Biochemist: The target is a bacterial sulfotransferase domain-containing protein.

Target sequence: MSYTELPAKRLLINSLPKSGTHLLAKSVEILGYKEHFEDQEIKEVPLFFNYREVKKRIGNQSQSKQEKISIGALTPYYVDLATIRHWLTLIAEKQYILGHIPWTPLLTPILQDLNYQHIFIIRDPRAVIASSIPFVLDTGKMPARHFLEEDFKSMSPSQRLDFILVGGYGAKAGVEIRNFAEVFRSMLAWSQEQNCLFIRFEDLVGEQGGGKSEKQRETMEKICHHLDIPFNETIVSHLGEIYNPSARTFRMGKIDGWKDSIEPADIEKLNTYCQPLCQEAGYEMS

Starting minibinder: MTYREAVEENAAEDPEYLYHYAKKLYRKAKRGDREAAEALEYALELLKRGGWFGEGQTADETFKY

Modelled complex:
Amino acid sequence: MSYTELPAKRLLINSLPKSGTHLLAKSVEILGYKEHFEDQEIKEVPLFFNYREVKKRIGNQSQSKQEKISIGALTPYYVDLATIRHWLTLIAEKQYILGHIPWTPLLTPILQDLNYQHIFIIRDPRAVIASSIPFVLDTGKMPARHFLEEDFKSMSPSQRLDFILVGGYGAKAGVEIRNFAEVFRSMLAWSQEQNCLFIRFEDLVGEQGGGKSEKQRETMEKICHHLDIPFNETIVSHLGEIYNPSARTFRMGKIDGWKDSIEPADIEKLNTYCQPLCQEAGYEMS
Amino acid sequence: MTYREAVEENAAEDPEYLYHYAKKLYRKAKRGDREAAEALEYALELLKRGGWFGEGQTADETFKY
């Protein structure tokens, strides 16, 4: 087969929040990718495909509601296909955008038309849940408040966990949030998409994050293959930079760190709730 | 919107996205943008308080790519 020079690909990095997006971003930066706004910001393009950024950009769109893509985890915003296509068109080759986009058959054709690659990173659902709770309440360290902070302050620790697991109406926030299992399964469905590379946080962290170096090397090799980049010794020499224990070894970055951040009385509830999710996603409950 | 305002918005939603925005500020600061450098200092302070940036961690080490 004769080879012609192919245009450099664009990249969508997709995940649930708290699933190790920054590790995957570092991995592709080692390969020469840059975040789409690092050199220049195009103001009409969201910095990230998340709730806040999309909400800022969605305005007076005269669009049908029939063909829309959901963006966001807890409180999704629906975006028409023309808008998504427009945003993705403005992102340059060898650039990536981060986001939280549940599975939909509507996204892949757009990505293919625009020469995008798609990588999804998943994490143990127990770790994802455990990482979310303290963040909502940490108002003394953040100048702007999380939209659920007021609702969480009126709850016990167990009630906060229940609210994330079950979902419901946040009276102070004035919004409905989705139950966690629904959200997790909607993201897990990307594992069945042939054109989406599906990887695990636990396979990317390496030895210093509690993972295995051979899994880290294998995962990076899969990423290289997916991006049509030759896997070589230069890349191997940078693997230790993906997870830097001196840079971010705060307990939330290790595979098992979530066990220390959940009340002991709630661990059994979390394991029971997540058991089917872990089974579906291939996580052992040990 | 100012850099500082963007830092505060990203901090409120997801410190992971603040981490990536801090990287943008780092690049701008390295090119001499003083407003970005001030906003970066603020972003790093917030990340350190939130546990997303270790006490011995440096911006140069973290954002070298």

Structural biologist: Every structure and effect on binding here is computed, not measured.

Biochemist: What does D14->V/E16->Y do to the binder?

Structural biologist: Loop residue D14 forms a salt bridge with target K18, and E16, in helix 2, hydrogen-bonds to target T21 and the H22 backbone. The pair is predicted to impair binding severely. No reliable pose emerges, perhaps because this polar patch needs the carboxylates.

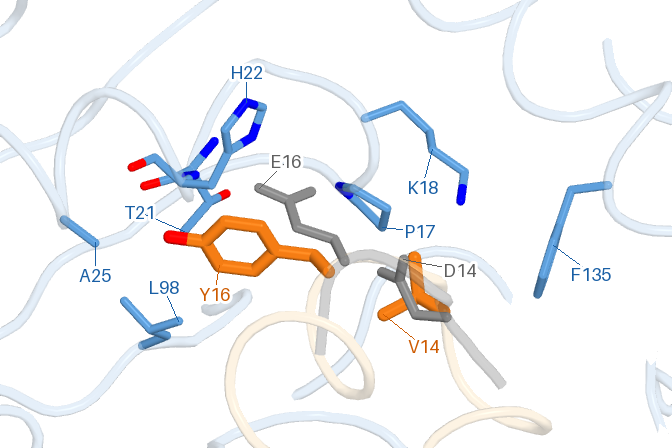
D14->V/E16->Y overlaid on the earlier pose, with old side chains gray, new ones orange, and target residues including K18, T21 and H22 blue. Dashes in these pictures mark polar contacts in a single prediction; the discussion ignores those that don't recur across predictions.

Biochemist: And E9->K/N10->R/P15->A/E16->D?

Structural biologist: Besides E16's hydrogen bonds, E9 pairs with target K56, N10 grazes target F48, and P15 rests on target F135. This step is predicted to impair binding. The binder's placement is uncertain, though helix 1's new positive charges may repel target R52 and K56.

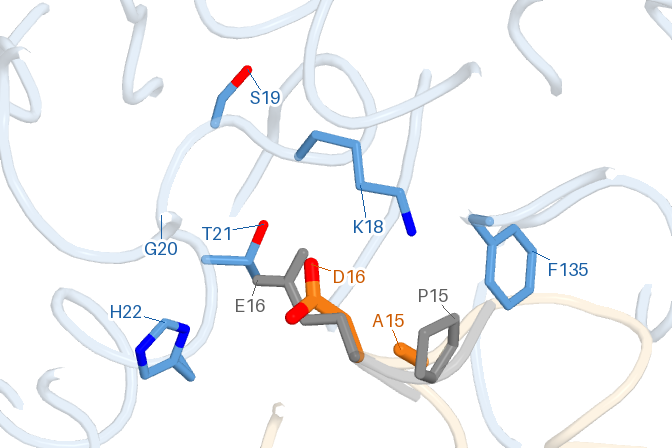
P15->A/E16->D overlaid on the earlier pose, near target T21, H22 and F135.

Biochemist: What about G51->M alone?

Structural biologist: This loop glycine just brushes target R248, and replacing it is predicted to impair binding. Methionine reaches target M142, but the binder shifts, losing its bonds to target K56 and E241. The loop may need glycine's flexibility.

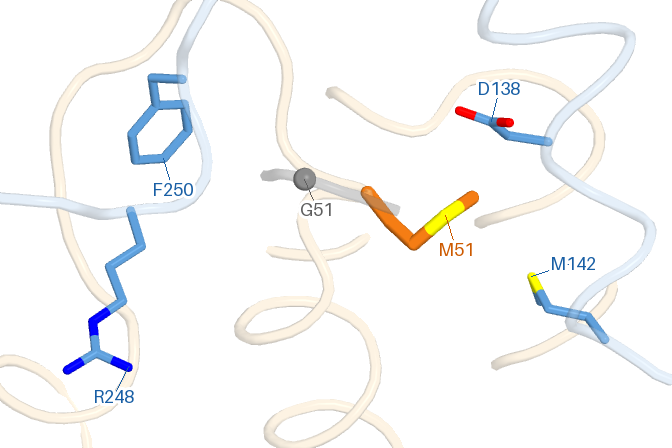
G51->M near target M142 and R248.

Biochemist: And arginine there, in E9->K/G51->R?

Structural biologist: That replaces the partners of target K56 and R248, and is predicted to impair binding greatly. There is no dependable pose to inspect, but both changes plausibly bring like charges together.

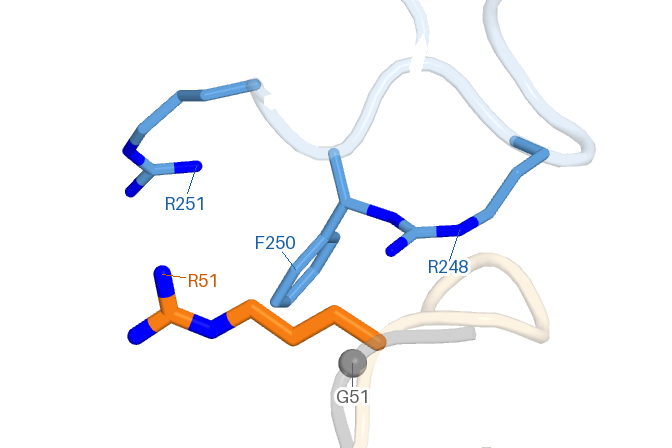
G51->R overlaid on the earlier pose, near target R248 and R251.

Biochemist: How does Y21->D/R31->Y fare in helix 2?

Structural biologist: Y21 lies against target L47, while R31 skims target E38 and D39. Binding is predicted to be impaired. The new contacts are unclear, although aspartate would probably suit a hydrophobic neighbour poorly.

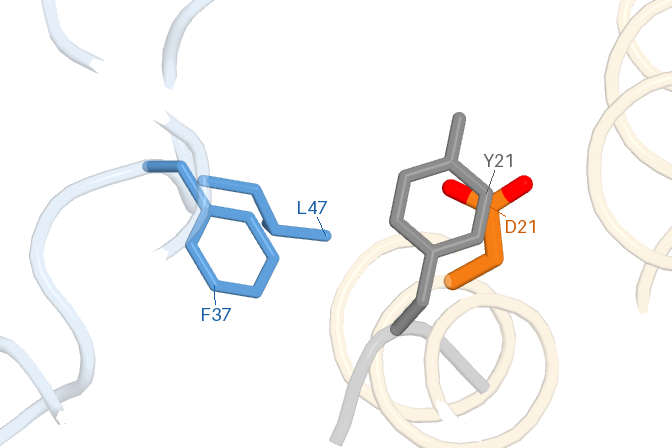
Y21->D near target F37 and L47.

Biochemist: What happens with R27->E/Y42->N/R49->D/Q57->K?

Structural biologist: R27 pairs with target E38, Q57 hydrogen-bonds to the target's A247 backbone, and Y42 and R49 lightly touch target P143 and K141. Together the changes are predicted to impair binding sharply. No pose is trustworthy, so repulsion between the new glutamate and target E38 is only one possible cause.

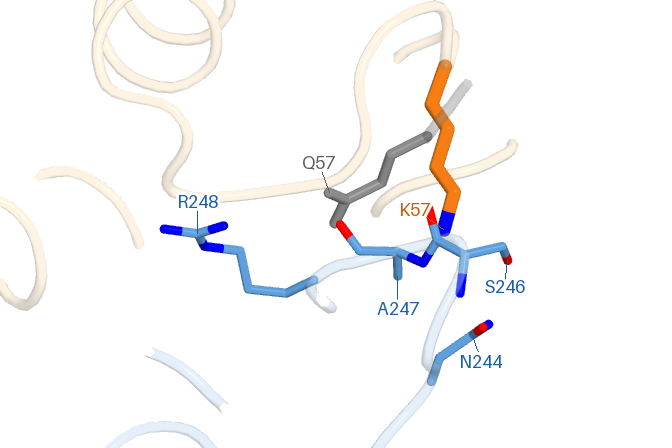
Q57->K overlaid on the earlier pose, near target A247 and R248.

Biochemist: And E13->D/Y17->T/G51->L/E61->S?

Structural biologist: E13 pairs with target R52, and Y17 nestles among target F48, N50, L98 and H100, hydrogen-bonding to the histidine. G51 grazes target R248, and E61 has no steady partner. The combination is predicted to impair binding. In a shifted pose, D13 keeps the salt bridge, L51 meets target K141 and S61 brushes target K26. T17 retains only target F48 and N50, so losing the ring may matter.

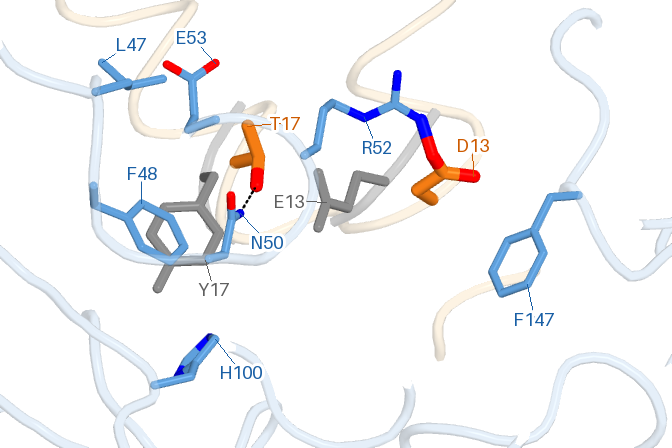
E13->D/Y17->T near target F48, N50, R52 and H100.

Biochemist: What of N10->D/A11->G/A12->D/Y17->R?

Structural biologist: Y17 occupies that same pocket. In helix 1, N10 grazes target F48, A11 skims target F135 and M142, and A12 sits against target A144. This set is predicted to impair binding heavily, leaving no reliable pose. Glycine may loosen the helix, and the new charges may be costly to bury.

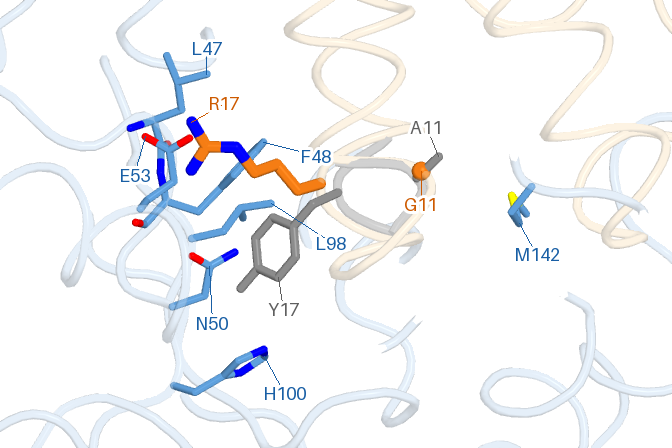
A11->G/Y17->R overlaid on the earlier pose, near target F48, H100 and M142.

Biochemist: How about E13->W/H20->V?

Structural biologist: E13 pairs with target R52, while H20 hydrogen-bonds to target E35 and contacts target F48 and L98. Predicted binding is about the same, so the starting design stays. W13 leans on target K56 and V20 on target E35, F37 and L47. The binder shifts, and new contacts around target P143 may offset those lost elsewhere.

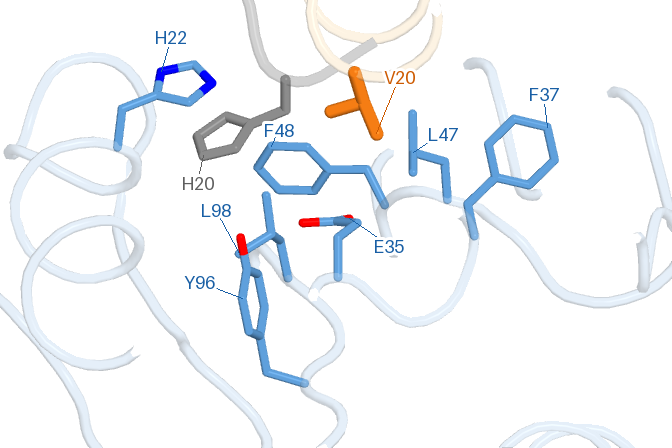
H20->V near target E35, F37 and L47.

Biochemist: What does A6->E/Y65->F do?

Structural biologist: A6, in helix 1, has no steady contact. The terminal Y65 rests on target K26 and I30 and hydrogen-bonds to target H238 and E241. This step is predicted to improve binding greatly and becomes the best design so far. E6 forms salt bridges with target R52 and K56, despite the target's nearby E53, while F65 lies against target E29, I30 and E241. The new charge pairs are a plausible cause, but neither change appears alone.

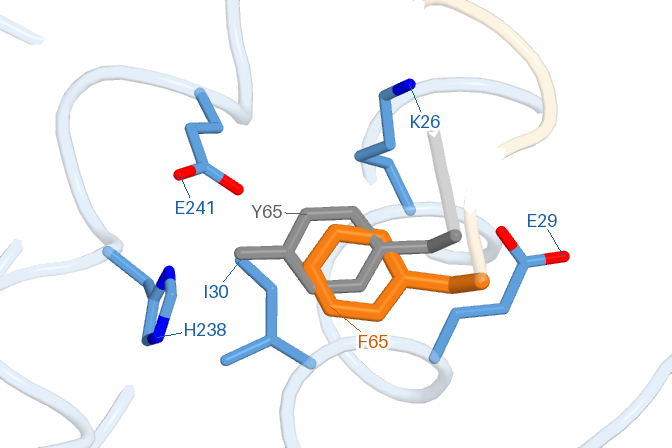
Y65->F near target E29, I30 and E241.

Biochemist: On that background, what about E8->S?

Structural biologist: E8 lies against target P143. Predicted binding is essentially unchanged, and glutamate stays. Serine merely brushes target A144, suggesting that the original contact contributes little.

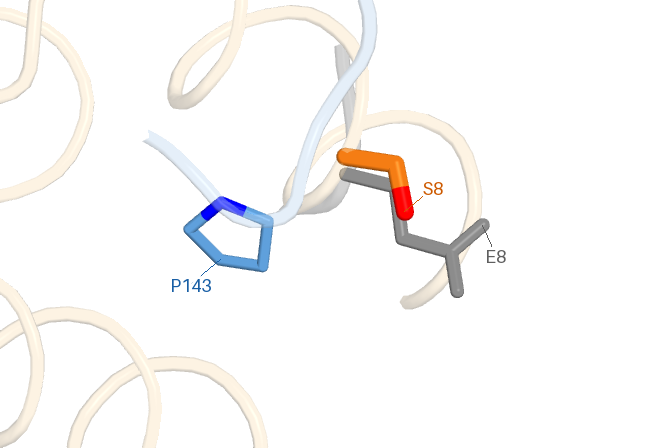
E8->S near target P143.

Biochemist: And R27->F?

Structural biologist: R27 lies along target E38 and forms a salt bridge with it. Phenylalanine is predicted to improve binding and is carried forward. The ring still covers that glutamate, while binder R31 gains contact with target Q40 and a hydrogen bond to the target's F37 backbone. Better seating of this end of helix 2 may outweigh the lost charge pair.

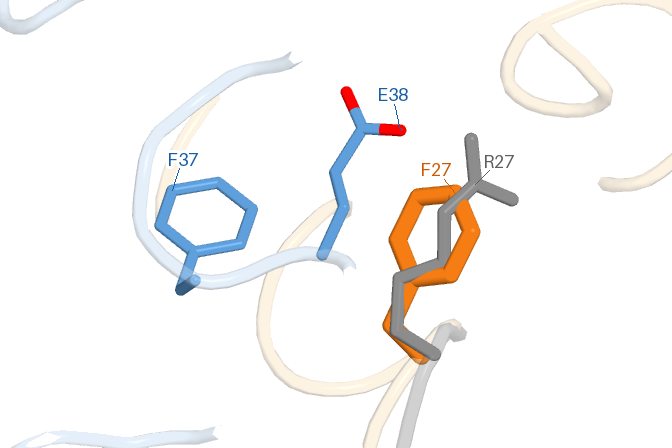
R27->F near target F37 and E38.

Biochemist: What about two leucines, Y17->L/H20->L?

Structural biologist: Y17 contacts target F48, N50 and H100, and H20 contacts target E35 and L98. The leucines are predicted to impair binding. L17 keeps only target F48, while L20 touches target H22, L47, F48 and L98. Hydrophobic contact apparently cannot replace the rings' shape and hydrogen bonds.

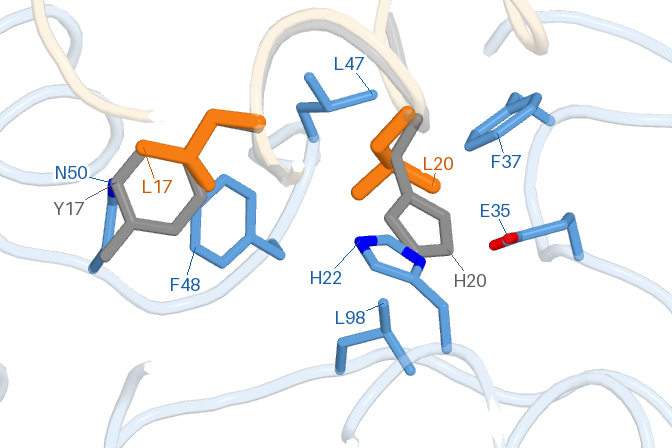
Y17->L/H20->L near target E35, F48 and L98.

Biochemist: How does K24->T/Y42->W compare?

Structural biologist: K24 stretches across target F37 and L47 to pair with target E41, and Y42, in helix 3, grazes target P143. Binding is predicted to be strongly impaired. W42 settles on that proline, and T24 keeps the hydrophobic contacts but loses the salt bridge. That loss may be responsible, though tryptophan could contribute.

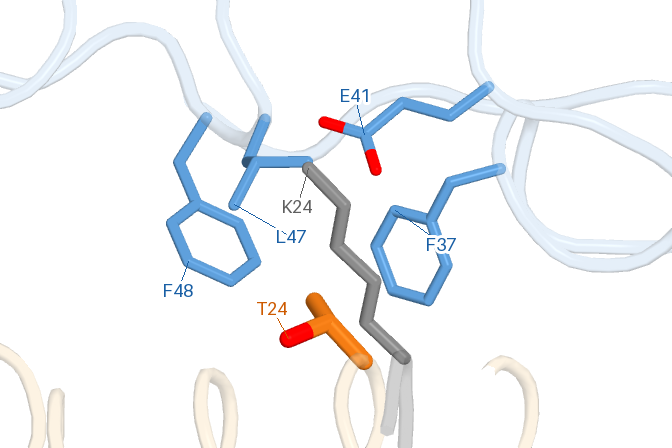
K24->T near target F37, E41 and L47.

Biochemist: And A12->Q/Y17->M/K23->N/R31->S?

Structural biologist: A12 touches target A144, Y17 fills its pocket, and R31 bonds to the target backbone at F37 and E38. K23 pairs with target E29, E35 and E38 and hydrogen-bonds to target Y96. These changes are predicted to impair binding severely. The pose moves and Q12 reaches target R145 and F147, but M17 keeps only target F48, N23 only target F37, and S31 nothing steady. Leaving the acidic cluster without its lysine probably contributes.

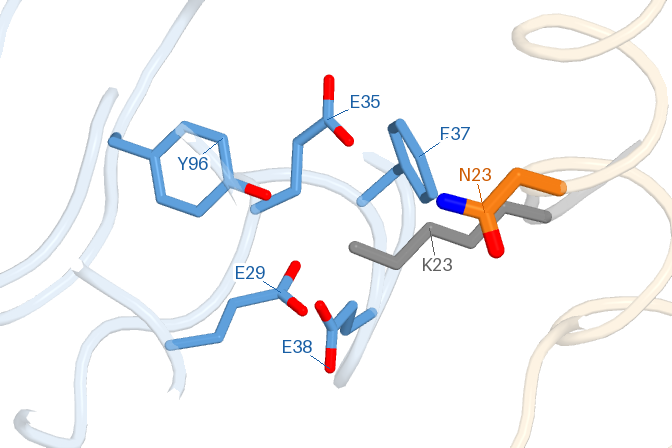
K23->N near target E29, E35, E38 and Y96.

Biochemist: What happens with P15->Y/G50->A/F53->I/F65->Y?

Structural biologist: P15 rests on target F135. The others make glancing contacts: G50 with target T249, F53 with target A247, and F65 with target E29 and E241. The step is predicted to improve binding and is kept. Y15 spans target F135 and M142 and hydrogen-bonds to target D138. A50 and I53 touch only lightly, Y65 meets target E29 and I30, and binder E55 gains a salt bridge with target R248. Y15's wider reach may help, but the credit cannot be divided.

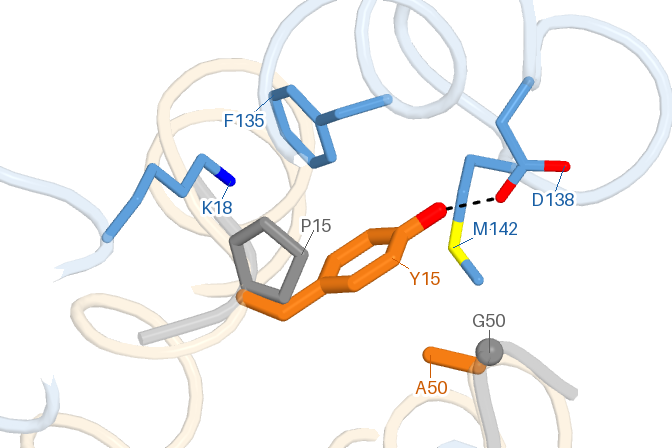
P15->Y/G50->A near target F135, D138 and M142.

Biochemist: Which design is best overall?

Structural biologist: That one, which differs from the start by A6->E/P15->Y/R27->F/G50->A/F53->I. Together these are predicted to improve binding greatly, and the interface is modelled with confidence.

Final sequence: MTYREEVEENAAEDYEYLYHYAKKLYFKAKRGDREAAEALEYALELLKRAGWIGEGQTADETFKY

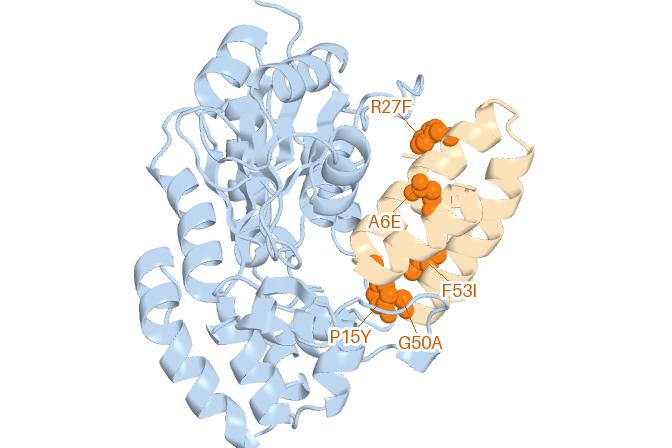
The final complex, with the target pale blue, the binder pale orange, and side chains that differ from the start as orange spheres.

Biochemist: So what does this target want from a binder?

Structural biologist: The predictions favor an interface built on helix 2. It has tyrosine at 17 for the pocket at target F48 and H100, a ring at 21 against target L47, and lysines at 23 and 24 facing the target's glutamates. Phenylalanine is preferred to arginine at 27, and the best design has tyrosine at 15 by target F135.

Nearer the binder's start, they favor acids: at 6 and 9 for target R52 and K56, at 14 for target K18, and at 16 for the target's H22 backbone. Position 8 tolerates serine, and 13 and 20 allow some variation.

They disfavor positive charges facing the target's basic patches, bulky replacements for binder G51, nonaromatic residues at 17, and shortening the lysines at 23 and 24. Most of these preferences rest on combined changes, so they are less certain for any single position.